A nanobody against a Flavobacteriaceae response regulator

A glutamate sat on a helix of the target, between a greasy isoleucine and, one turn along, an aspartate. Our target was a Flavobacteriaceae response regulator with a CheY-like receiver domain and a helix-turn-helix DNA-binding domain, possibly represented here by just one domain. All structures and effects on binding were predicted by computer, and none was measured at the bench.

The target sequence: MKTINAICLIDDDPITIFSVKKLIEVTKITQQVISFNNGIEALDYYKNTSTELFPTLILLDLNMPIIDGWEFIDAFSKLEISKKTFIYILTSSINPEDIKKVDEYDKKHPFSIKHLIKPVTKEKLNELAISICN

The starting nanobody: QVQLQESGGGLVQPGGSLRLSCAASGSVSSINSMGWYRQAPGKQREQVATILSFGMAFYADSVKGRFTISRDNAKNTVYLQMNSLKPEDTAVYYCNARVLGRDGDADESWGQGTQVTVSS

Numbering ran sequentially along each chain, without an antibody scheme. Every substitution was made in the binder, on the current lead. The first lead was the starting nanobody, which could not be placed reliably on the target.

Step 1. With p.Asn32Ser/p.Val99Arg, the modelled interaction stayed about the same. Ser32, in CDR1, lay against target Asp44 and hydrogen-bonded to it, while Arg99, in CDR3, found no lasting partner. That foothold was apparently insufficient, and the pair was not kept.

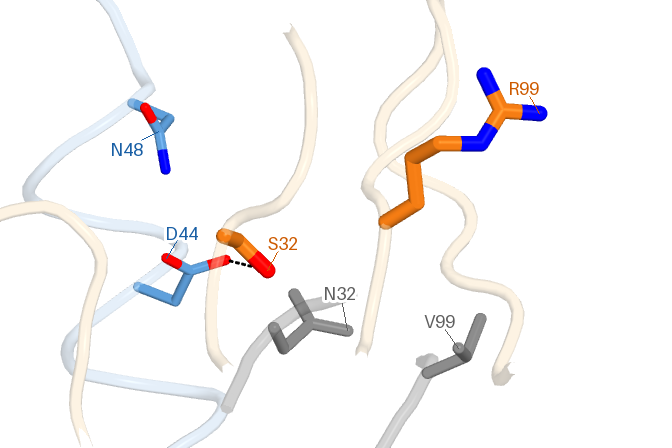
Binder p.Asn32Ser/p.Val99Arg near target Asp44 and Asn48, with old side chains gray, new ones orange and target residues blue. These views use one predicted model apiece and draw its polar contacts as dashes; the text counts only contacts that most of the models share.

Step 2. The set p.Met56Val/p.Phe58Tyr/p.Gly104Gln was computed to be unfavorable. It shortened one CDR2 side chain, gave another a hydroxyl and added an amide to CDR3. Neither design had a trustworthy placement, so contacts could not explain the decline.

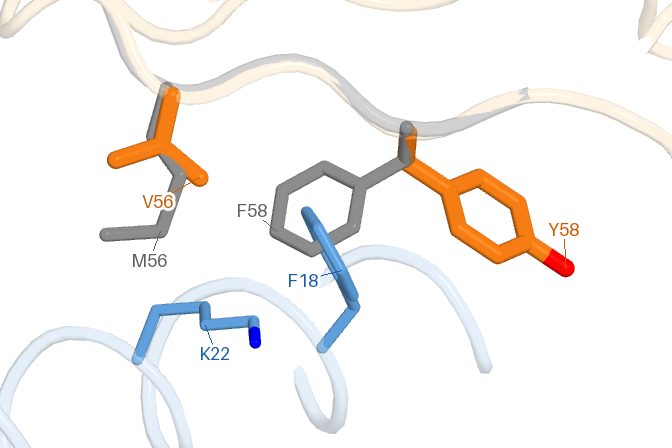
Binder p.Met56Val/p.Phe58Tyr near target Phe18 and Lys22, with the old binder laid onto the new pose.

Step 3. The modelled interaction got weaker with p.Phe58Thr/p.Asp105Arg. CDR2 lost an aromatic ring and a CDR3 charge was reversed, but the placement remained too uncertain to interpret.

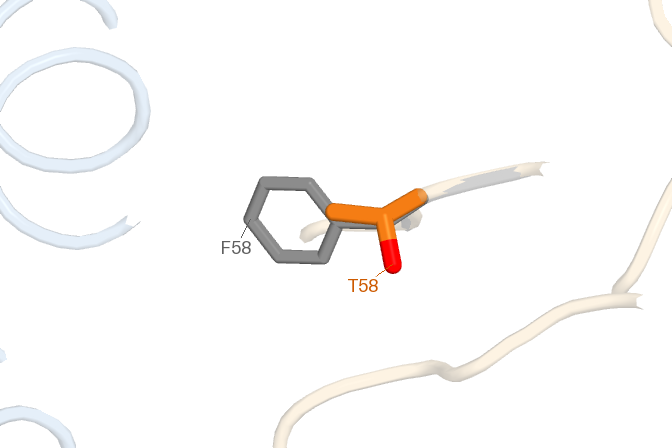
Binder p.Phe58Thr, with the old binder laid onto the new pose and no target residue close enough to draw.

Step 4. Next came p.Ser33Arg/p.Gly104Ala, which was computed to be unfavorable. A long cation in CDR1 and an extra methyl in CDR3 yielded no dependable pose, leaving the cause open.

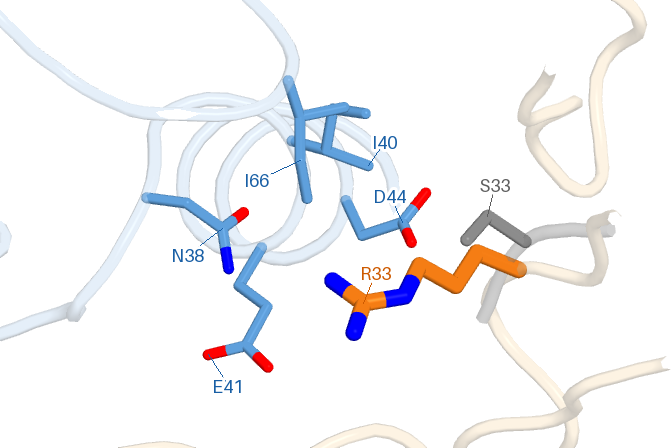
Binder p.Ser33Arg near target Ile40, Glu41 and Asp44.

Step 5. Under p.Asn32Arg/p.Ser53Asn/p.Ala106Glu, the modelled interaction got weaker. Each CDR gained a larger polar side chain, yet no credible interface emerged. The starting nanobody remained the current lead.

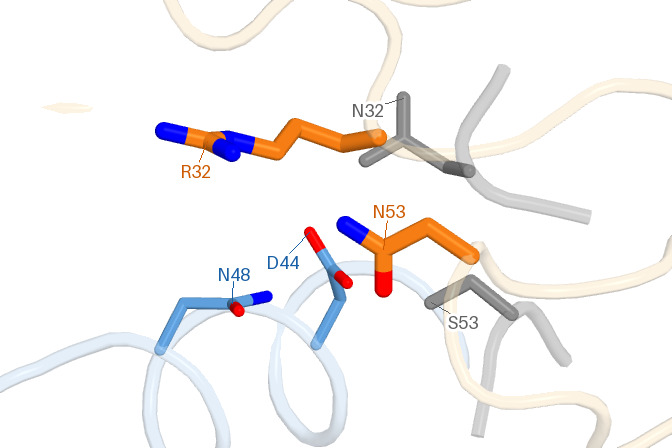
Binder p.Asn32Arg/p.Ser53Asn near target Asp44 and Asn48.

Step 6. The combination p.Asn32Ser/p.Val99Arg/p.Leu100Ser was computed to be strongly favorable. The nanobody now had a defined pose: Ser32 hydrogen-bonded to target Glu41 and rested on Asp44, Ser100 in CDR3 hydrogen-bonded to Asp44, and Arg99 only grazed Glu41. Comparison with step 1 isolated p.Leu100Ser as decisive in this background, probably because a small polar residue suited the carboxylates better than leucine. All three substitutions were carried forward.

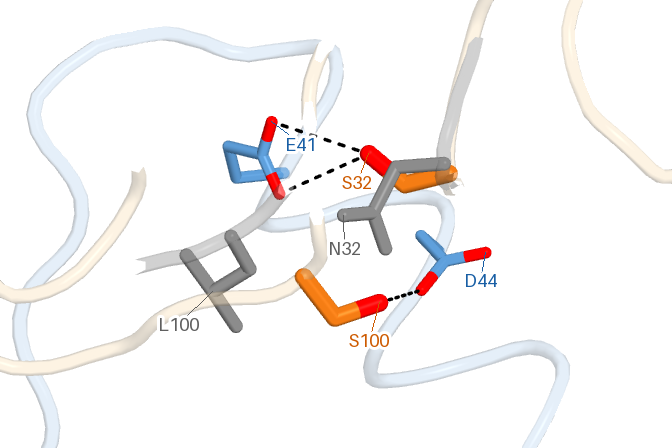
Binder p.Asn32Ser/p.Leu100Ser near target Glu41 and Asp44.

Step 7. With p.Thr50Gln/p.Ser100Thr, the modelled interaction got weaker. In CDR2, Gln50 leaned on target Ile40, where threonine had brushed Ile66, and Thr100 kept the bond to Asp44. However, binder Ser32 lost its hydrogen bond to Glu41, and binder Asp103 its bond to the Ser35 backbone. The added bulk may have shifted the loops, and the lead stood.

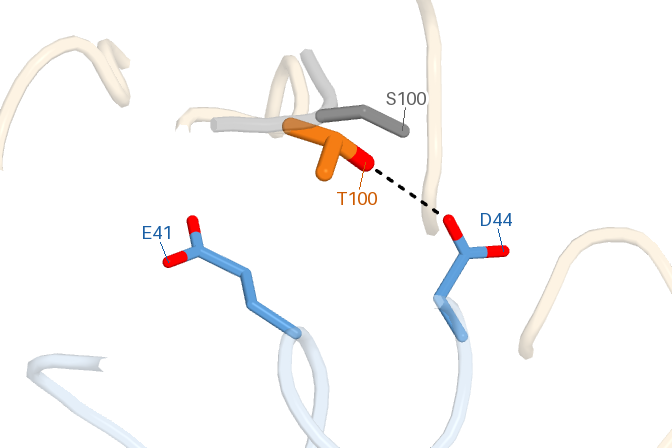
Binder p.Ser100Thr near target Glu41 and Asp44.

Step 8. The trio p.Ser32Lys/p.Gly101Ala/p.Ala106Ser was computed to be highly unfavorable. Ser32 had bonded to target Glu41, and in CDR3 Ala106 had rested on that glutamate while Gly101 skimmed it and Phe36. No reliable pose survived. Lysine offered a complementary charge, but perhaps could not fit where a short hydroxyl had.

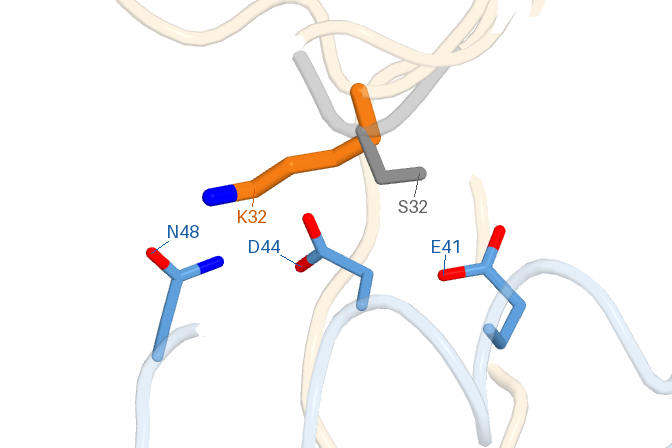
Binder p.Ser32Lys near target Glu41, Asp44 and Asn48.

Step 9. The modelled interaction got much weaker with p.Phe58Tyr/p.Arg98Tyr/p.Gly101Leu. Phe58 had covered target Ile40, Ile67 and Ala75, and Arg98 in CDR3 had lain along Ile66. The placement became uncertain. A hydroxyl on that nonpolar patch or extra bulk in CDR3 could each have been responsible.

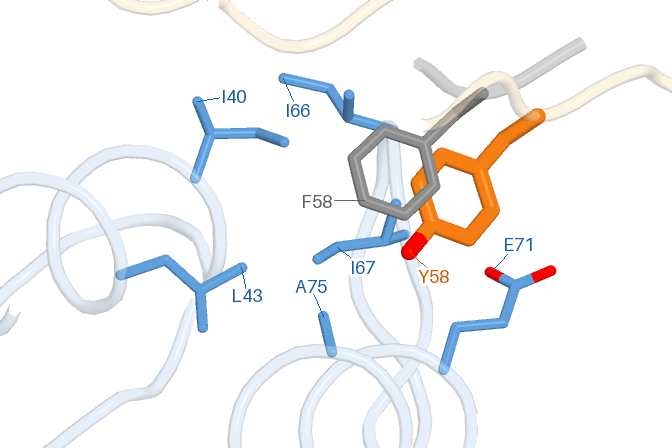
Binder p.Phe58Tyr near target Ile40, Leu43, Ile67 and Ala75.

Step 10. The CDR3 pair p.Gly101Thr/p.Asp105Ser was computed to be favorable. Thr101 made no persistent contact, and Ser105 lightly touched target Asn37 and Glu41, where aspartate had had no steady partner. Binder Ser100 gained a hydrogen bond to Glu41, and Gly104 a backbone bond with Asn37. Meanwhile, binder Arg102 left Ile34 and Phe36, and Asp103 lost its salt bridge with Lys21. Removing a negative charge near Glu41 may have helped, although neither change was tested alone. This became the current lead.

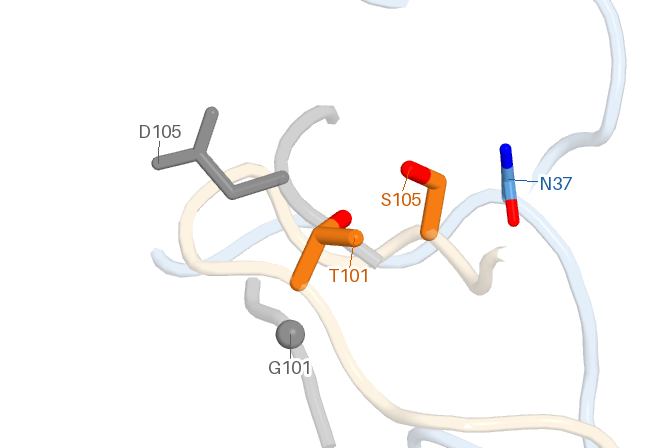
Binder p.Gly101Thr/p.Asp105Ser near target Asn37.

Step 11. With p.Val28Thr/p.Arg98Gly/p.Ser100Gly, the modelled interaction got stronger. Position 28, in CDR1, had no steady contact either way. Gly98 gave up arginine's hold on target Ile66 and grazed Glu41, while Gly100 bonded to Glu41 through its backbone. Binder Ser33 gained a hydrogen bond to Glu41, Thr50 reached Ile40 and Phe58 reached Leu43. In exchange, binder Phe54 left Leu43, Met56 left Lys78 and Gly104 lost its bond with Asn37. The glycines plausibly let CDR3 settle around the glutamate, and all three changes were kept.

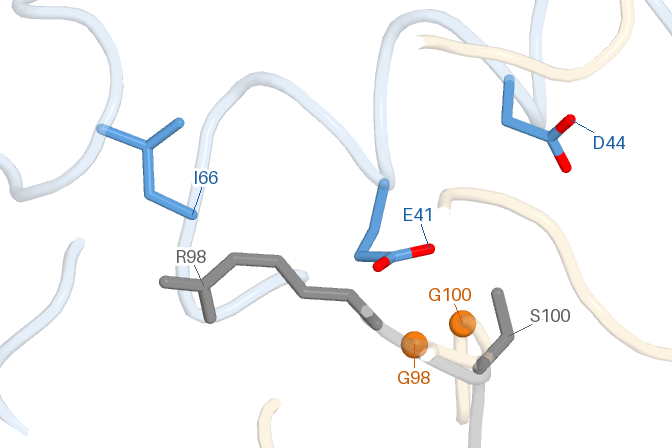
Binder p.Arg98Gly/p.Ser100Gly near target Glu41, Asp44 and Ile66.

Step 12. The set p.Ser33Leu/p.Phe58Thr/p.Arg102Tyr was computed to be very unfavorable. It removed the Ser33 hydroxyl that bonded to target Glu41 and the Phe58 ring from the nonpolar patch. It also replaced Arg102, which by now lay across target Ile34, Phe36 and Tyr45 and paired backbones with Ser35. The pose dissolved, and any of these losses might have sufficed.

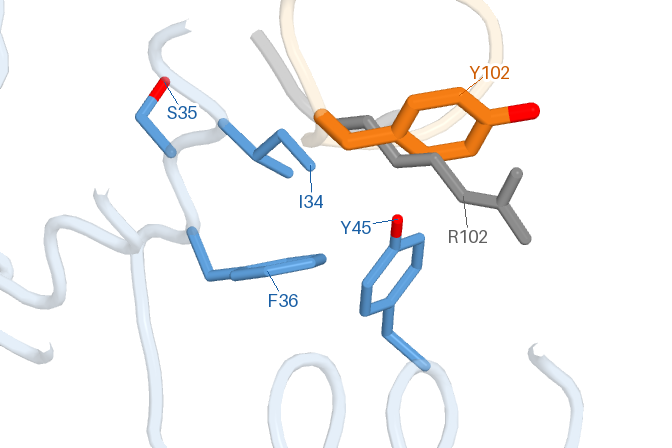
Binder p.Arg102Tyr near target Ile34, Ser35, Phe36 and Tyr45.

Step 13. The modelled interaction got far weaker with p.Phe58Met/p.Gly98Ser/p.Asp103Ala, and no dependable placement remained. Methionine was still nonpolar, but may have covered target Ile40, Leu43, Ile67 and Ala75 less well than a flat ring. Alternatively, CDR3 may have been disturbed at Gly98, beside target Glu41, or at Asp103, whose backbone had bonded to Ser35.

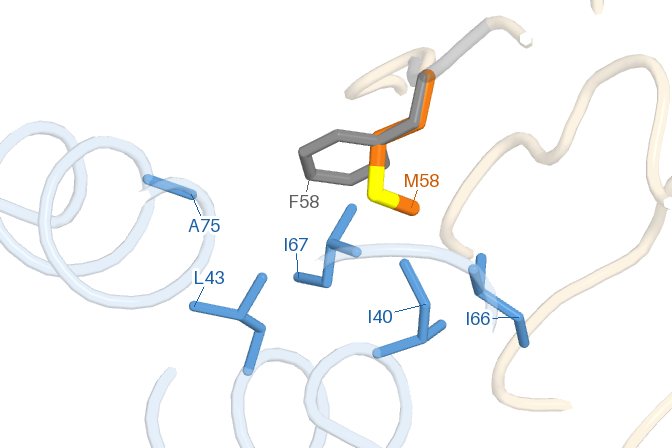
Binder p.Phe58Met near target Ile40, Leu43, Ile67 and Ala75, with the variant laid onto the earlier pose.

Step 14. For p.Met56Tyr/p.Arg102Thr/p.Gly104Trp, the computed effect was sharply unfavorable. Met56 had rested on target Ala75, and both Arg102 and Gly104 had made backbone bonds with Ser35. The variant could not be placed with confidence. Tryptophan may have crowded that pairing, while threonine lacked arginine's reach toward Phe36 and Tyr45.

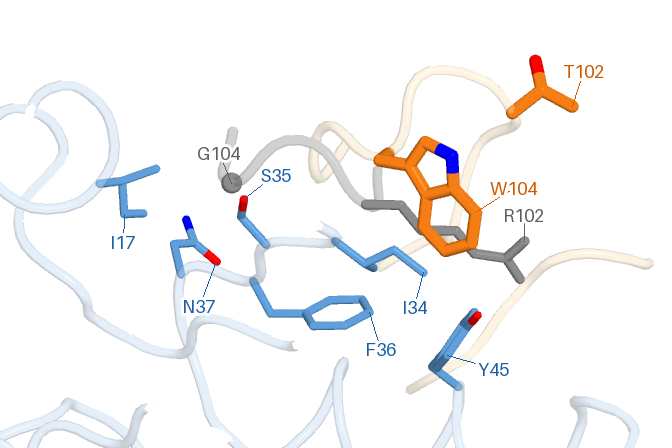
Binder p.Arg102Thr/p.Gly104Trp near target Ile34, Ser35, Phe36 and Tyr45, with the variant laid onto the earlier pose.

Step 15. With p.Ser32Asn/p.Gly98Val/p.Asp103Tyr, the modelled interaction got much weaker. The pose was lost, and with it the Ser32 bond to target Glu41 and the Asp103 backbone bond to Ser35. Both new residues near the glutamate were larger, which suggested crowding, though tyrosine could also have contributed.

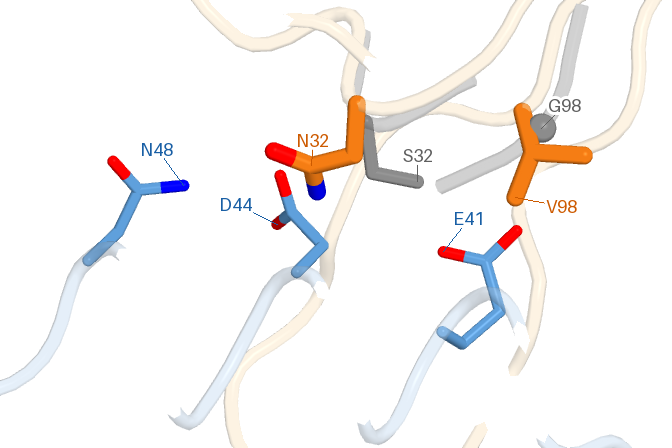
Binder p.Ser32Asn/p.Gly98Val near target Glu41, Asp44 and Asn48, with the variant laid onto the earlier pose.

Step 16. The combination p.Ser53Asp/p.Phe58Arg/p.Gly104His was computed to be strongly unfavorable and left no reliable pose. Ser53, in CDR2, had skimmed target Asp44 and Asn48, so aspartate risked repulsion. Arginine brought charge to the nonpolar patch, and histidine added bulk where glycine had paired with Ser35. Their effects could not be separated.

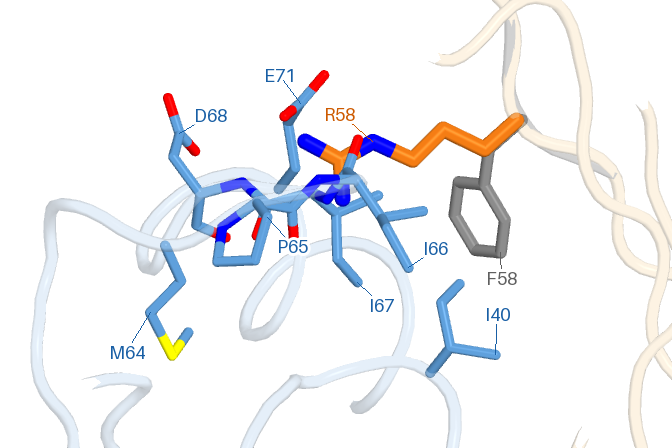
Binder p.Phe58Arg near target Ile40, Ile66, Ile67 and Glu71, with the variant laid onto the earlier pose.

Step 17. The modelled interaction got far weaker with p.Thr50Asn/p.Arg99Asp/p.Ser105Gly. Asn50 only brushed target Ile40 and Ile66, against which threonine had nestled, and Asp99 put a like charge beside Glu41. Binder Arg102 lost its Ser35 bond and its contact with Tyr45. There were gains: Gly105 bonded to target Asn37 through its backbone, binder Ser53 bonded to Asp44 and Asn48, and Phe54 met Asp44. These apparently could not offset poorer packing and possible repulsion.

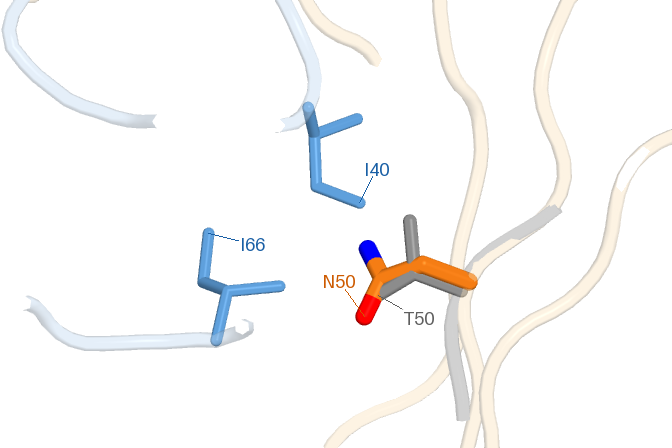
Binder p.Thr50Asn near target Ile40 and Ile66.

Step 18. The CDR3 set p.Gly100Arg/p.Arg102Val/p.Asp103Ser was computed to be unfavorable. Arg100 made a salt bridge with target Asp44 in place of glycine's bond to Glu41. Val102 held nothing steadily, Ser103 hardly reached Ser35, and binder Gly104 lost its pairing there too. Binder Ser33 also released Glu41, and Thr50 left Ile40. The salt bridge seemed a poor exchange for all this.

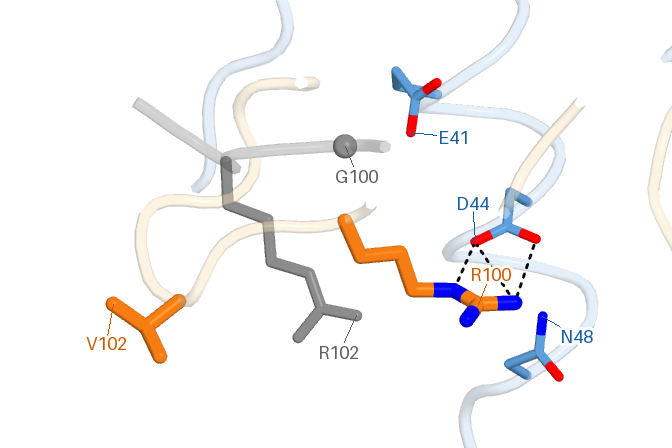
Binder p.Gly100Arg/p.Arg102Val near target Glu41, Asp44 and Asn48, with the old binder laid onto the new pose.

The best design was the lead from step 11, carrying p.Val28Thr/p.Asn32Ser/p.Arg98Gly/p.Val99Arg/p.Leu100Gly/p.Gly101Thr/p.Asp105Ser. Its modelled interaction was far stronger than the start's, and its interface was predicted with confidence.

The final nanobody: QVQLQESGGGLVQPGGSLRLSCAASGSTSSISSMGWYRQAPGKQREQVATILSFGMAFYADSVKGRFTISRDNAKNTVYLQMNSLKPEDTAVYYCNAGRGTRDGSADESWGQGTQVTVSS

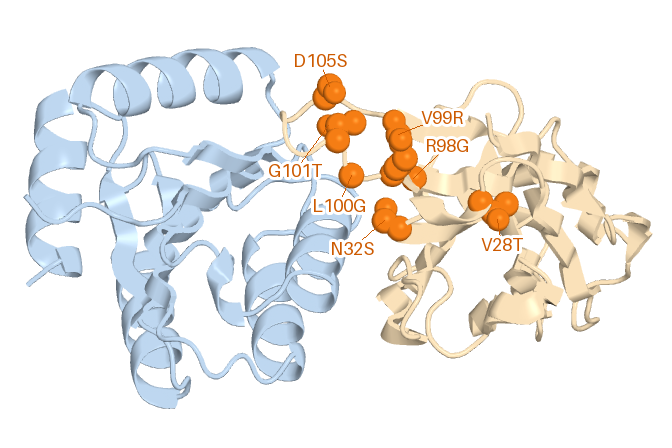
The final complex, with the target pale blue, the binder pale orange and side chains that differ from the start as orange spheres.

What, then, did this target want? Around its Glu41 and Asp44, the predictions favored small hydrogen-bond donors: binder Ser32, Ser33 and the Gly100 backbone, with glycine nearby at 98. On its nonpolar patch of Ile40, Leu43, Ile66, Ile67 and Ala75, they favored phenylalanine at binder position 58, supported by Thr50, Leu52, Met56 and framework Gln47, with Phe54 reaching target Lys47 and Leu79. Along its strand, they favored backbone pairing of binder Arg102, Asp103 and Gly104 with Ser35, and arginine's long side chain across Ile34, Phe36 and Tyr45.

Because substitutions came in groups, the cautions were inferences. The predictions argued against bulk at binder positions 32, 33, 100 and 104, even with a complementary charge, against new acidic residues facing the target's carboxylates, and against replacing Phe58 or Arg102.